# Shaping a minibinder against a phage tail assembly chaperone

The surface this binder covers is mostly helical, with a short loop at one side, and mixes hydrophobic side chains with polar and charged ones. It belongs to the phage tail assembly chaperone protein (E, or 41 or 14) of Insolitispirillum peregrinum.

Target sequence: MNDDSSQAMSSADPSLYAVSLGSPVHLNGATYHTLHLRPPTVGDQLDAVKPGMSNAEAELALITRLTGVPLEVIRQLLLTDYHRLQEILLGFFSRTPGTSAGT

Starting binder, 83 residues: SDRRRLEEALRVLRRLRRENPDAFDEVVKEMERMVDRIPEDPEPFERLMRKLDELKRENPEDRHEIFMVWLVIRVAYPRAAAR

In silico complex, binder last:
């Protein structure tokens, strides 16, 4: 059985969209060693960044949506690991026009 | 570079000010002050971050661009100021 969403999200350049956690997160019998952010679609931004949210709440909602892990995993991250997720997210918005994920 | 990213964020804010000058005028001024005075005083940065939350709440149709600007500043300012 293939995880089609995992294969599609990682095929371009997994190292550009991944954070190897300095402190793995344990939740409900699972251990998370690496988080992957997929590039956001317009729909992802529309769904995650809602009226009335603070900007910090919107950031968490978007990261949760793009990693596909429970929010509680994100809440347990070391700040240095979280900062790396923020930098990846910023890269999606600061790239040259033409593509959202790279060239 | 972090400075180029801040300049891109400022261009977005200037466009939003053109579209809604009453709401965004002070935020553009505060952003310009922050960029011009890195790293002498962090207070303009802190005020700007609070103002961007207020603007997002008050201007929900611009929330995505306000969020993008906030994110750029949140990540790029501390790195630019550390020089």
């Amino acid at each position: 059985m293939n995880d089609d969403s995992s294969q599609a999200m990682s095929s371009a350049d997994p190292s550009l969209y991944a954070v190897s956690l300095g402190s793995p997160v344990h939740l409900n019998g699972a251990t998370y060693h690496t988080l992957h952010l997929r590039p956001p679609t317009v729909g992802d931004q529309l769904d995650a960044v809602k009226p009335g949210m603070s900007n910090a709440e919107a950031e968490l909602a978007l990261i949760t949506r793009l990693t596909g892990v429970p929010l509680e995993v994100i809440r347990q991250l070391l700040l240095t690991d979280y900062h790396r997720l923020q930098e990846i997210l910023l890269g999606f918005f600061s790239r040259t026009p033409g593509t959202s994920a790279g060239t | 570079s972090d400075r180029r990213r801040l300049e891109e964020a400022l261009r977005v804010l200037r466009r939003l000010r053109r579209e809604n000058p009453d709401a965004f005028d002070e935020v553009v001024k505060e952003m310009e002050r922050m960029v011009d005075r890195i790293p002498e005083d962090p207070e303009p940065f802190e005020r700007l971050m609070r103002k961007l939350d207020e603007l997002k709440r008050e201007n929900p149709e611009d929330r995505h661009e306000i969020f993008m600007v906030w994110l750029v500043i949140r990540v790029a300012y501390p790195r630019a100021a550390a020089r």

All structures and outcomes here come from a structural model and are likely but untested predictions. Each candidate is built from, and compared with, the best design so far, called the baseline. Substitutions are always in the binder.

## 1. K56→L

K56, in the binder's third helix, hydrogen-bonds to the backbone of target M53. Leucine here is predicted to destabilize the complex, so the baseline stands. It rests against target S54 and N55, but its side chain cannot hydrogen-bond, a probable drawback on this polar edge.

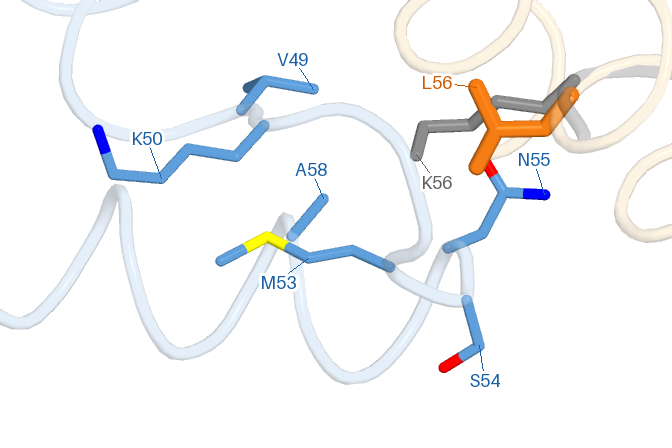
K56→L near target M53, S54 and N55, with the old side chain gray, the new one orange and target residues blue. The close-ups each come from a single predicted structure, whose polar contacts are dashed; the description keeps to bonds found in a majority of the models.

## 2. L52→K/F67→R/L71→Y/R79→N

In the binder's fourth helix, F67 lies against target V49, N55, A58, E59 and L62, L71 meets target L89, L90 and F93, and R79 forms a salt bridge with target E87. Binder L52 grazes target N55.

The candidate is predicted to destabilize the complex greatly and is dropped. No reliable binding arrangement emerges. Placing charge at the largely nonpolar site of F67 is one possible cause among several.

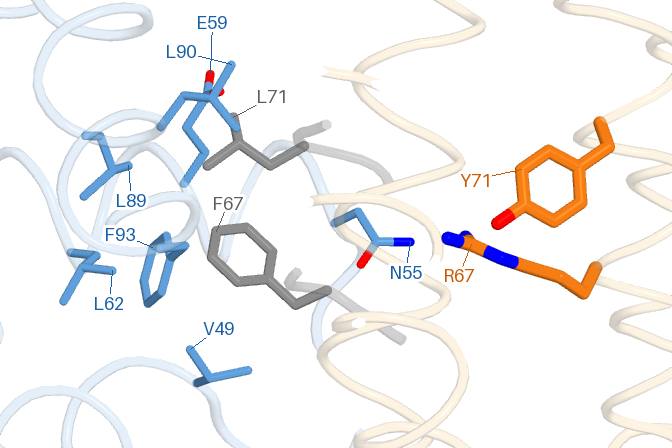
F67→R/L71→Y, overlaid on the baseline pose, near target V49, L62, L90 and F93.

## 3. L52→H/D53→T/P60→L/W70→Y

Binder D53 hydrogen-bonds to target N55, including its backbone, while W70 covers target N55, A56 and E59. L52 and the loop residue P60 only brush the target.

Strong destabilization is predicted, and the baseline stays. The model cannot place this binder with confidence, perhaps because two partners of target N55 shrink or lose their charge together.

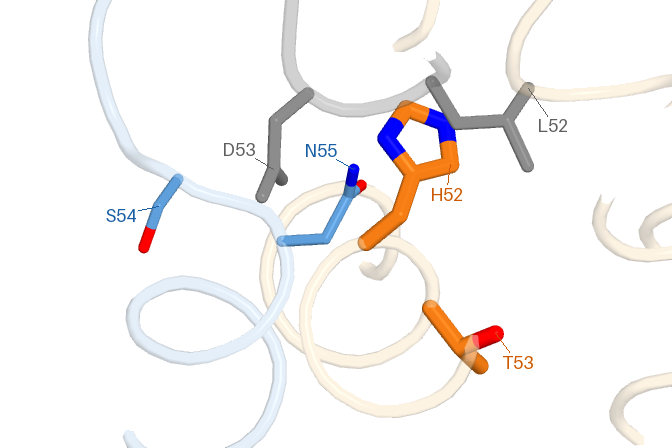
D53→T/L52→H, overlaid on the baseline pose, beside target S54 and N55.

## 4. R5→K/E8→D/I66→L/L71→D

From the binder's first helix, R5 leans on target L90 and E8 skims target S94. I66 just reaches target N55, and L71 occupies the target's L89, L90 and F93 patch.

This set is predicted to destabilize the complex severely and is discarded. Its docking is uncertain. Three substitutions are conservative, which points suspicion at the aspartate.

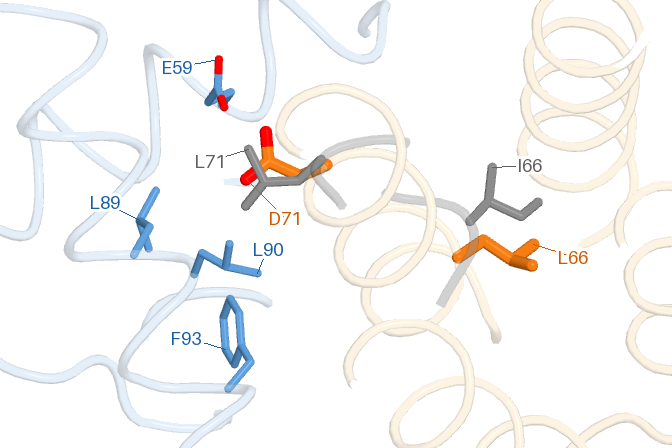
L71→D/I66→L with target E59, L89, L90 and F93.

## 5. L71→D

Here only the leucine facing target L89, L90 and F93 changes. The prediction is again a large destabilization, leaving the baseline in place. With no dependable pose, this substitution alone could account for the previous result. Burying a carboxylate among hydrophobic side chains probably costs it water without supplying a partner.

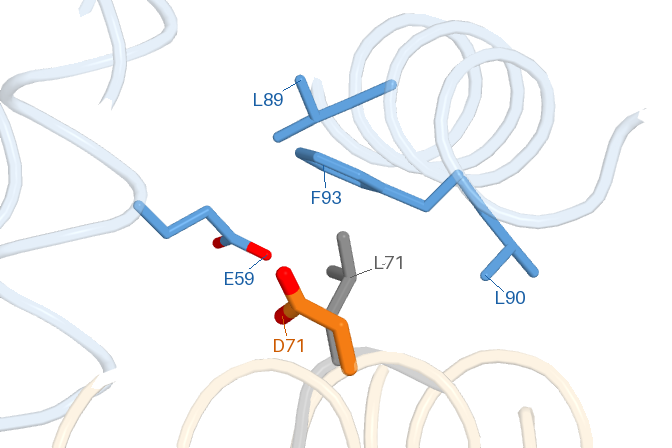
L71→D, overlaid on the baseline pose, among target L89, L90 and F93.

## 6. H64→K/F67→L/R74→K/V75→I

Along the fourth helix, H64 contacts target Q45, L46 and V49, and F67 spans target V49 to L62. R74 grazes target Q86, and V75 sits on target Q86 and L90.

The complex is predicted to be far less stable, so nothing is kept. No convincing pose is found. Leucine may underfill the space of the F67 ring, though the substitutions cannot be separated.

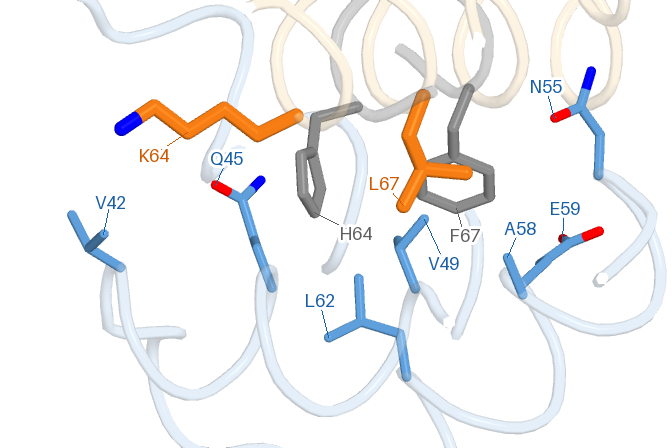
F67→L/H64→K near target Q45, V49, A58 and L62.

## 7. R5→V/L52→Q/D53→L/I66→Q

Binder R5 touches target L90, while L52, D53 and I66 surround target N55, with D53 supplying hydrogen bonds.

These substitutions are predicted to destabilize the complex sharply and are set aside. The binder's placement is unresolved. Leucine cannot reproduce the side-chain hydrogen bonding of D53, which may contribute.

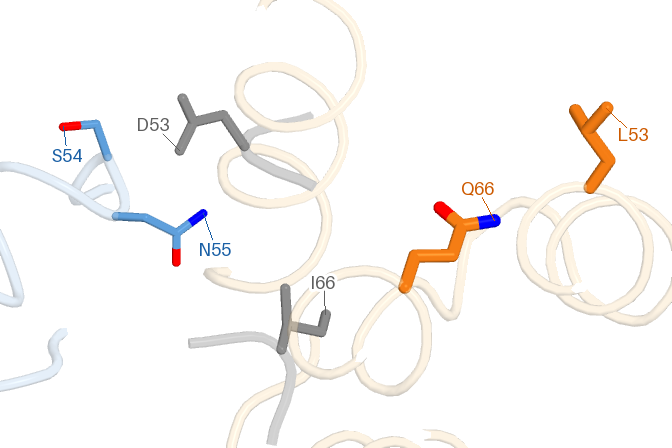
D53→L/I66→Q, overlaid on the baseline pose, beside target S54 and N55.

## 8. P78→T

P78, late in the fourth helix, has no consistent contact with the target. Threonine is predicted to stabilize the complex, and this candidate becomes the baseline.

T78 now meets target H83, although binder M68 and V72 loosen from target F93 and L90. The new contact may help, as may restoring the backbone NH that proline denies a helix.

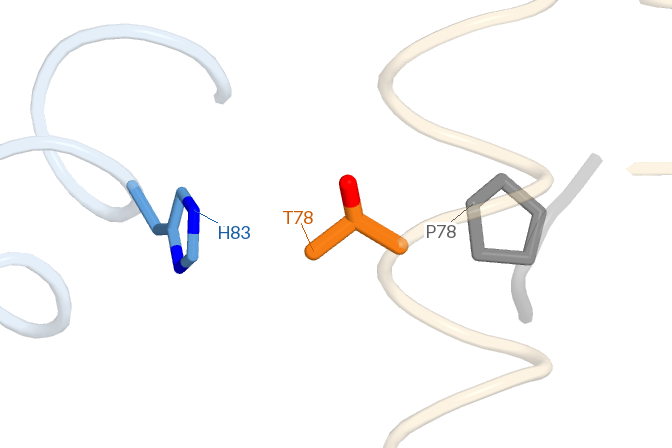
P78→T beside target H83.

## 9. W70→R

The W70 ring covers target N55, A56 and E59. Arginine is predicted to destabilize the complex substantially and is not retained.

It still touches target N55 and A56 and forms a salt bridge with E59, but binder F67 loses contact with target N55. An exposed charge pair apparently cannot replace a broad, rigid ring.

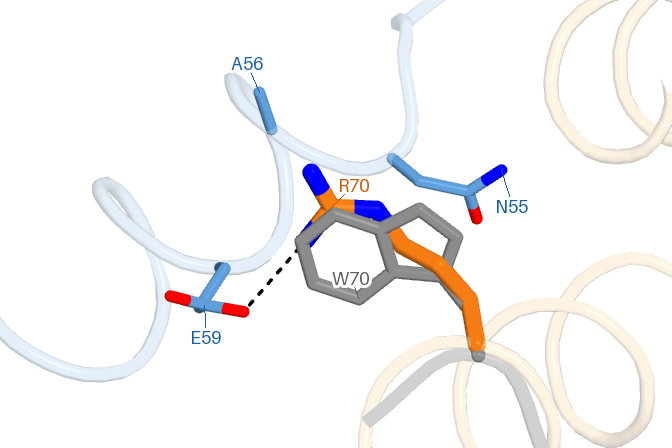
W70→R with target N55, A56 and E59.

## 10. V12→R/P60→I/L71→P/R74→Q

Binder V12 has no lasting target contact, P60 rests on target P51, L71 fills the hydrophobic patch, and R74 brushes target E59 and Q86.

A large predicted destabilization leaves the baseline unchanged. The model settles on no trustworthy pose. Proline at 71 could both distort the helix and uncover the patch.

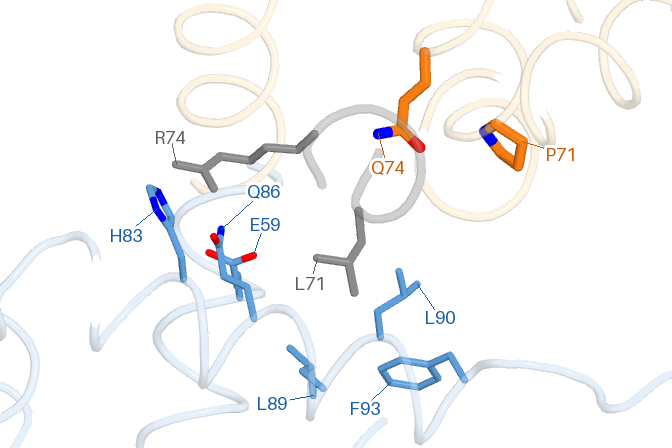
L71→P/R74→Q, overlaid on the baseline pose, near target Q86, L89, L90 and F93.

## 11. L52→M/F67→Y/W70→Q/R79→L

The backbone of binder L52 now hydrogen-bonds to target N55. F67 and W70 flank target N55 and E59, and R79 pairs with target E87.

This candidate is predicted to destabilize the complex heavily and goes no further. Its binding mode is unclear, but losing the tryptophan ring, losing the salt bridge and adding a hydroxyl at 67 are all plausible costs.

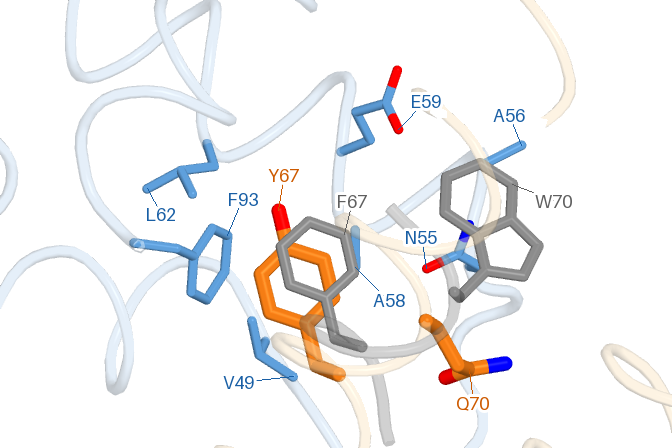
F67→Y/W70→Q near target V49, N55, A56 and E59.

## 12. R63→E

R63, early in the fourth helix, lies along the target's V49, K50 and P51 loop and hydrogen-bonds to the V49 backbone. Reversing its charge is predicted to destabilize the complex greatly, so arginine stays.

Glutamate only skims target V49 and K50, and binder F67 also loses target V49. Covering this loop seems to matter more than offering its lysine an opposite charge.

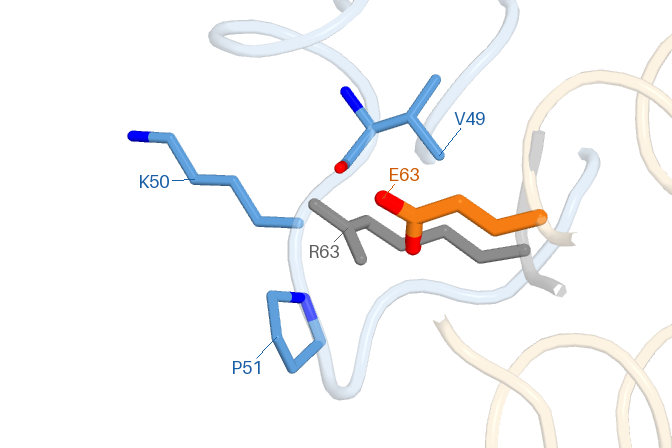
R63→E beside target V49, K50 and P51.

## 13. L52→Y/F67→H/L71→M/T78→Y

Binder L52 bonds through its backbone to target N55, F67 and L71 occupy the two hydrophobic sites, and T78 touches target H83.

The modelled complex is strongly destabilized, and the baseline holds. No credible arrangement remains to inspect. Histidine may be too polar for position 67, but its effect is not isolated.

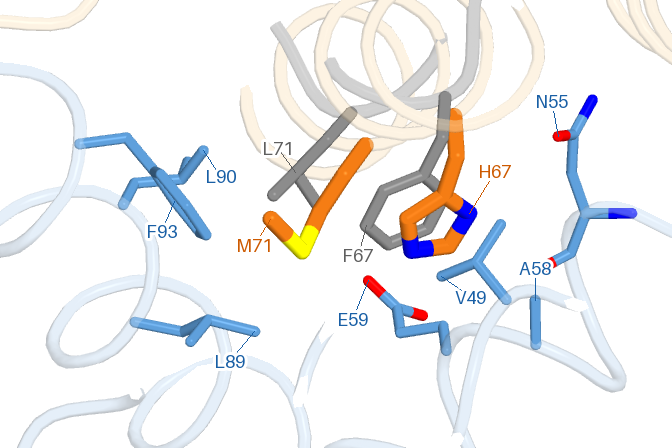
F67→H/L71→M near target V49, A58, L90 and F93.

## 14. H64→N/M68→Q/R74→H/A82→L

All four sites lie in the fourth helix. H64 contacts target L46 and V49, M68 grazes target F93, R74 brushes target E59 and Q86, and A82 makes no regular contact.

Together the substitutions are predicted to stabilize the complex greatly, giving a new baseline. N64 hydrogen-bonds to target Q45, Q68 rests on target F93, and H74 hydrogen-bonds to target E59 and Q86. L82 extends the interface over target L79, T80 and H83. Better polar pairing and added hydrophobic cover probably contribute, though no single substitution can take the credit.

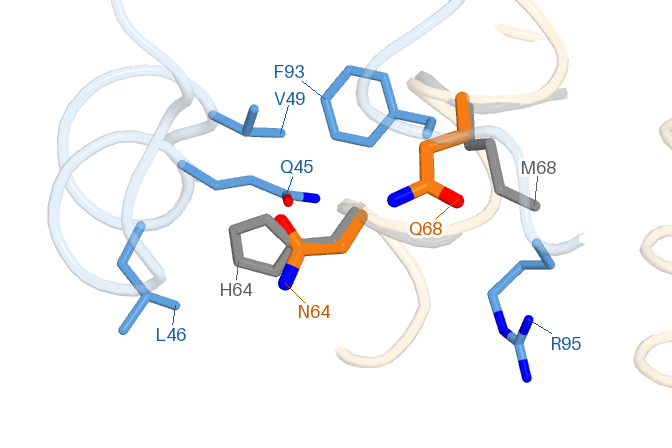
H64→N/M68→Q near target Q45, L46, V49 and F93.

## 15. D53→Q/K56→R/F67→R/V75→G

Binder D53 hydrogen-bonds to target N55, and K56 to the backbone of target K50 and M53. F67 sits between target V49 and L62, and V75 covers target Q86 and L90.

The expected effect is severe destabilization, and the candidate is dropped. Its pose is indeterminate. Arginine again brings charge to position 67, while glycine removes a packing side chain and may weaken the helix.

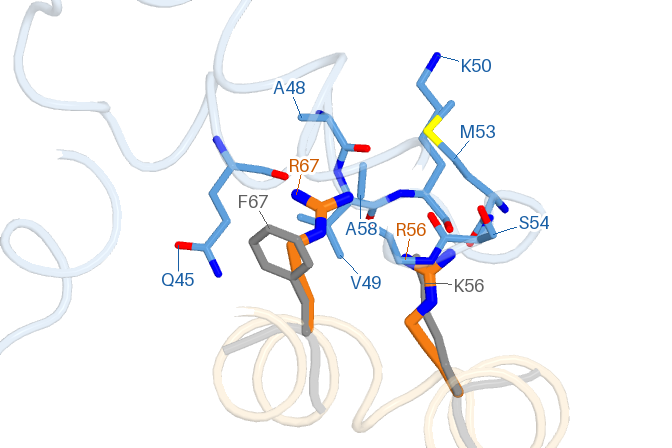
F67→R/K56→R, overlaid on the baseline pose, near target V49, K50, M53 and N55.

## 16. R5→H/K56→N/R63→I/L71→F

Binder R5 touches target L90 and pairs with E87. K56 and R63 hydrogen-bond to the target loop's backbone, and L71 contacts target E59, L89, L90 and F93.

This combination is predicted to stabilize the complex and is carried forward. H5 keeps target L90 and hydrogen-bonds to S94, while N56 hydrogen-bonds to target N55. I63 still covers the loop, suggesting that arginine's hydrogen bond is dispensable. F71 keeps leucine's contacts and adds target Q86, perhaps filling the patch more fully. Binder Q68 shifts from target F93 to Q45. The benefit belongs to the set as a whole.

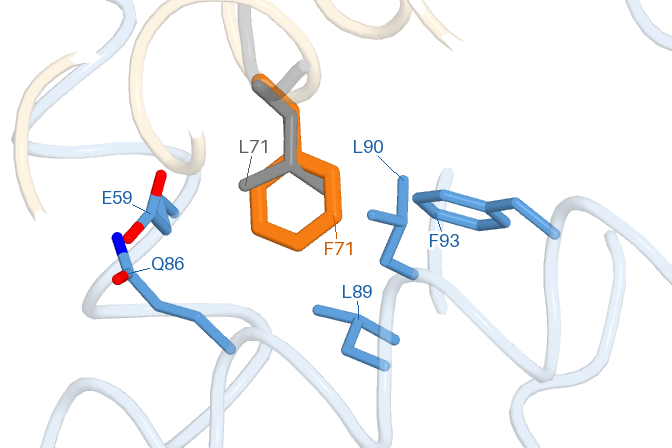
L71→F among target E59, Q86, L89, L90 and F93.

## What the target asks of a binder

The best design combines the substitutions of candidates 8, 14 and 16. Its interface is modelled with confidence, and its complex is predicted to be far more stable than the starting one.

Final binder: SDRRHLEEALRVLRRLRRENPDAFDEVVKEMERMVDRIPEDPEPFERLMRKLDELNRENPEDINEIFQVWFVIHVAYTRAALR

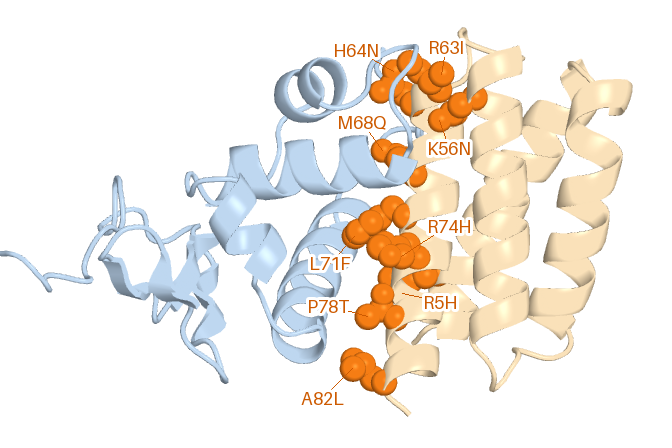
The final complex, with the target pale blue, the binder pale orange and side chains that differ from the start as orange spheres.

The predictions favor a fourth helix built around large hydrophobic side chains: F67 between target V49 and L62, W70 over target A56 and E59, and leucine or phenylalanine at 71 against target L89, L90 and F93. Binder position 63 needs to cover the target loop, while V75, T78 and L82 continue the packing toward target H83 and L79.

Around this core, the favored design matches polar groups. Binder D53 and N56 engage target N55, N64 and Q68 engage target Q45, H74 bridges target E59 and Q86, R79 pairs with target E87, and H5 reaches target S94.

The clearest things to avoid, each tested alone, are aspartate at 71, glutamate at 63, arginine at 70 and leucine at 56. Every candidate replacing F67 or D53 also fares poorly in the model, but always alongside other substitutions, so keeping those two is a precaution rather than an established requirement.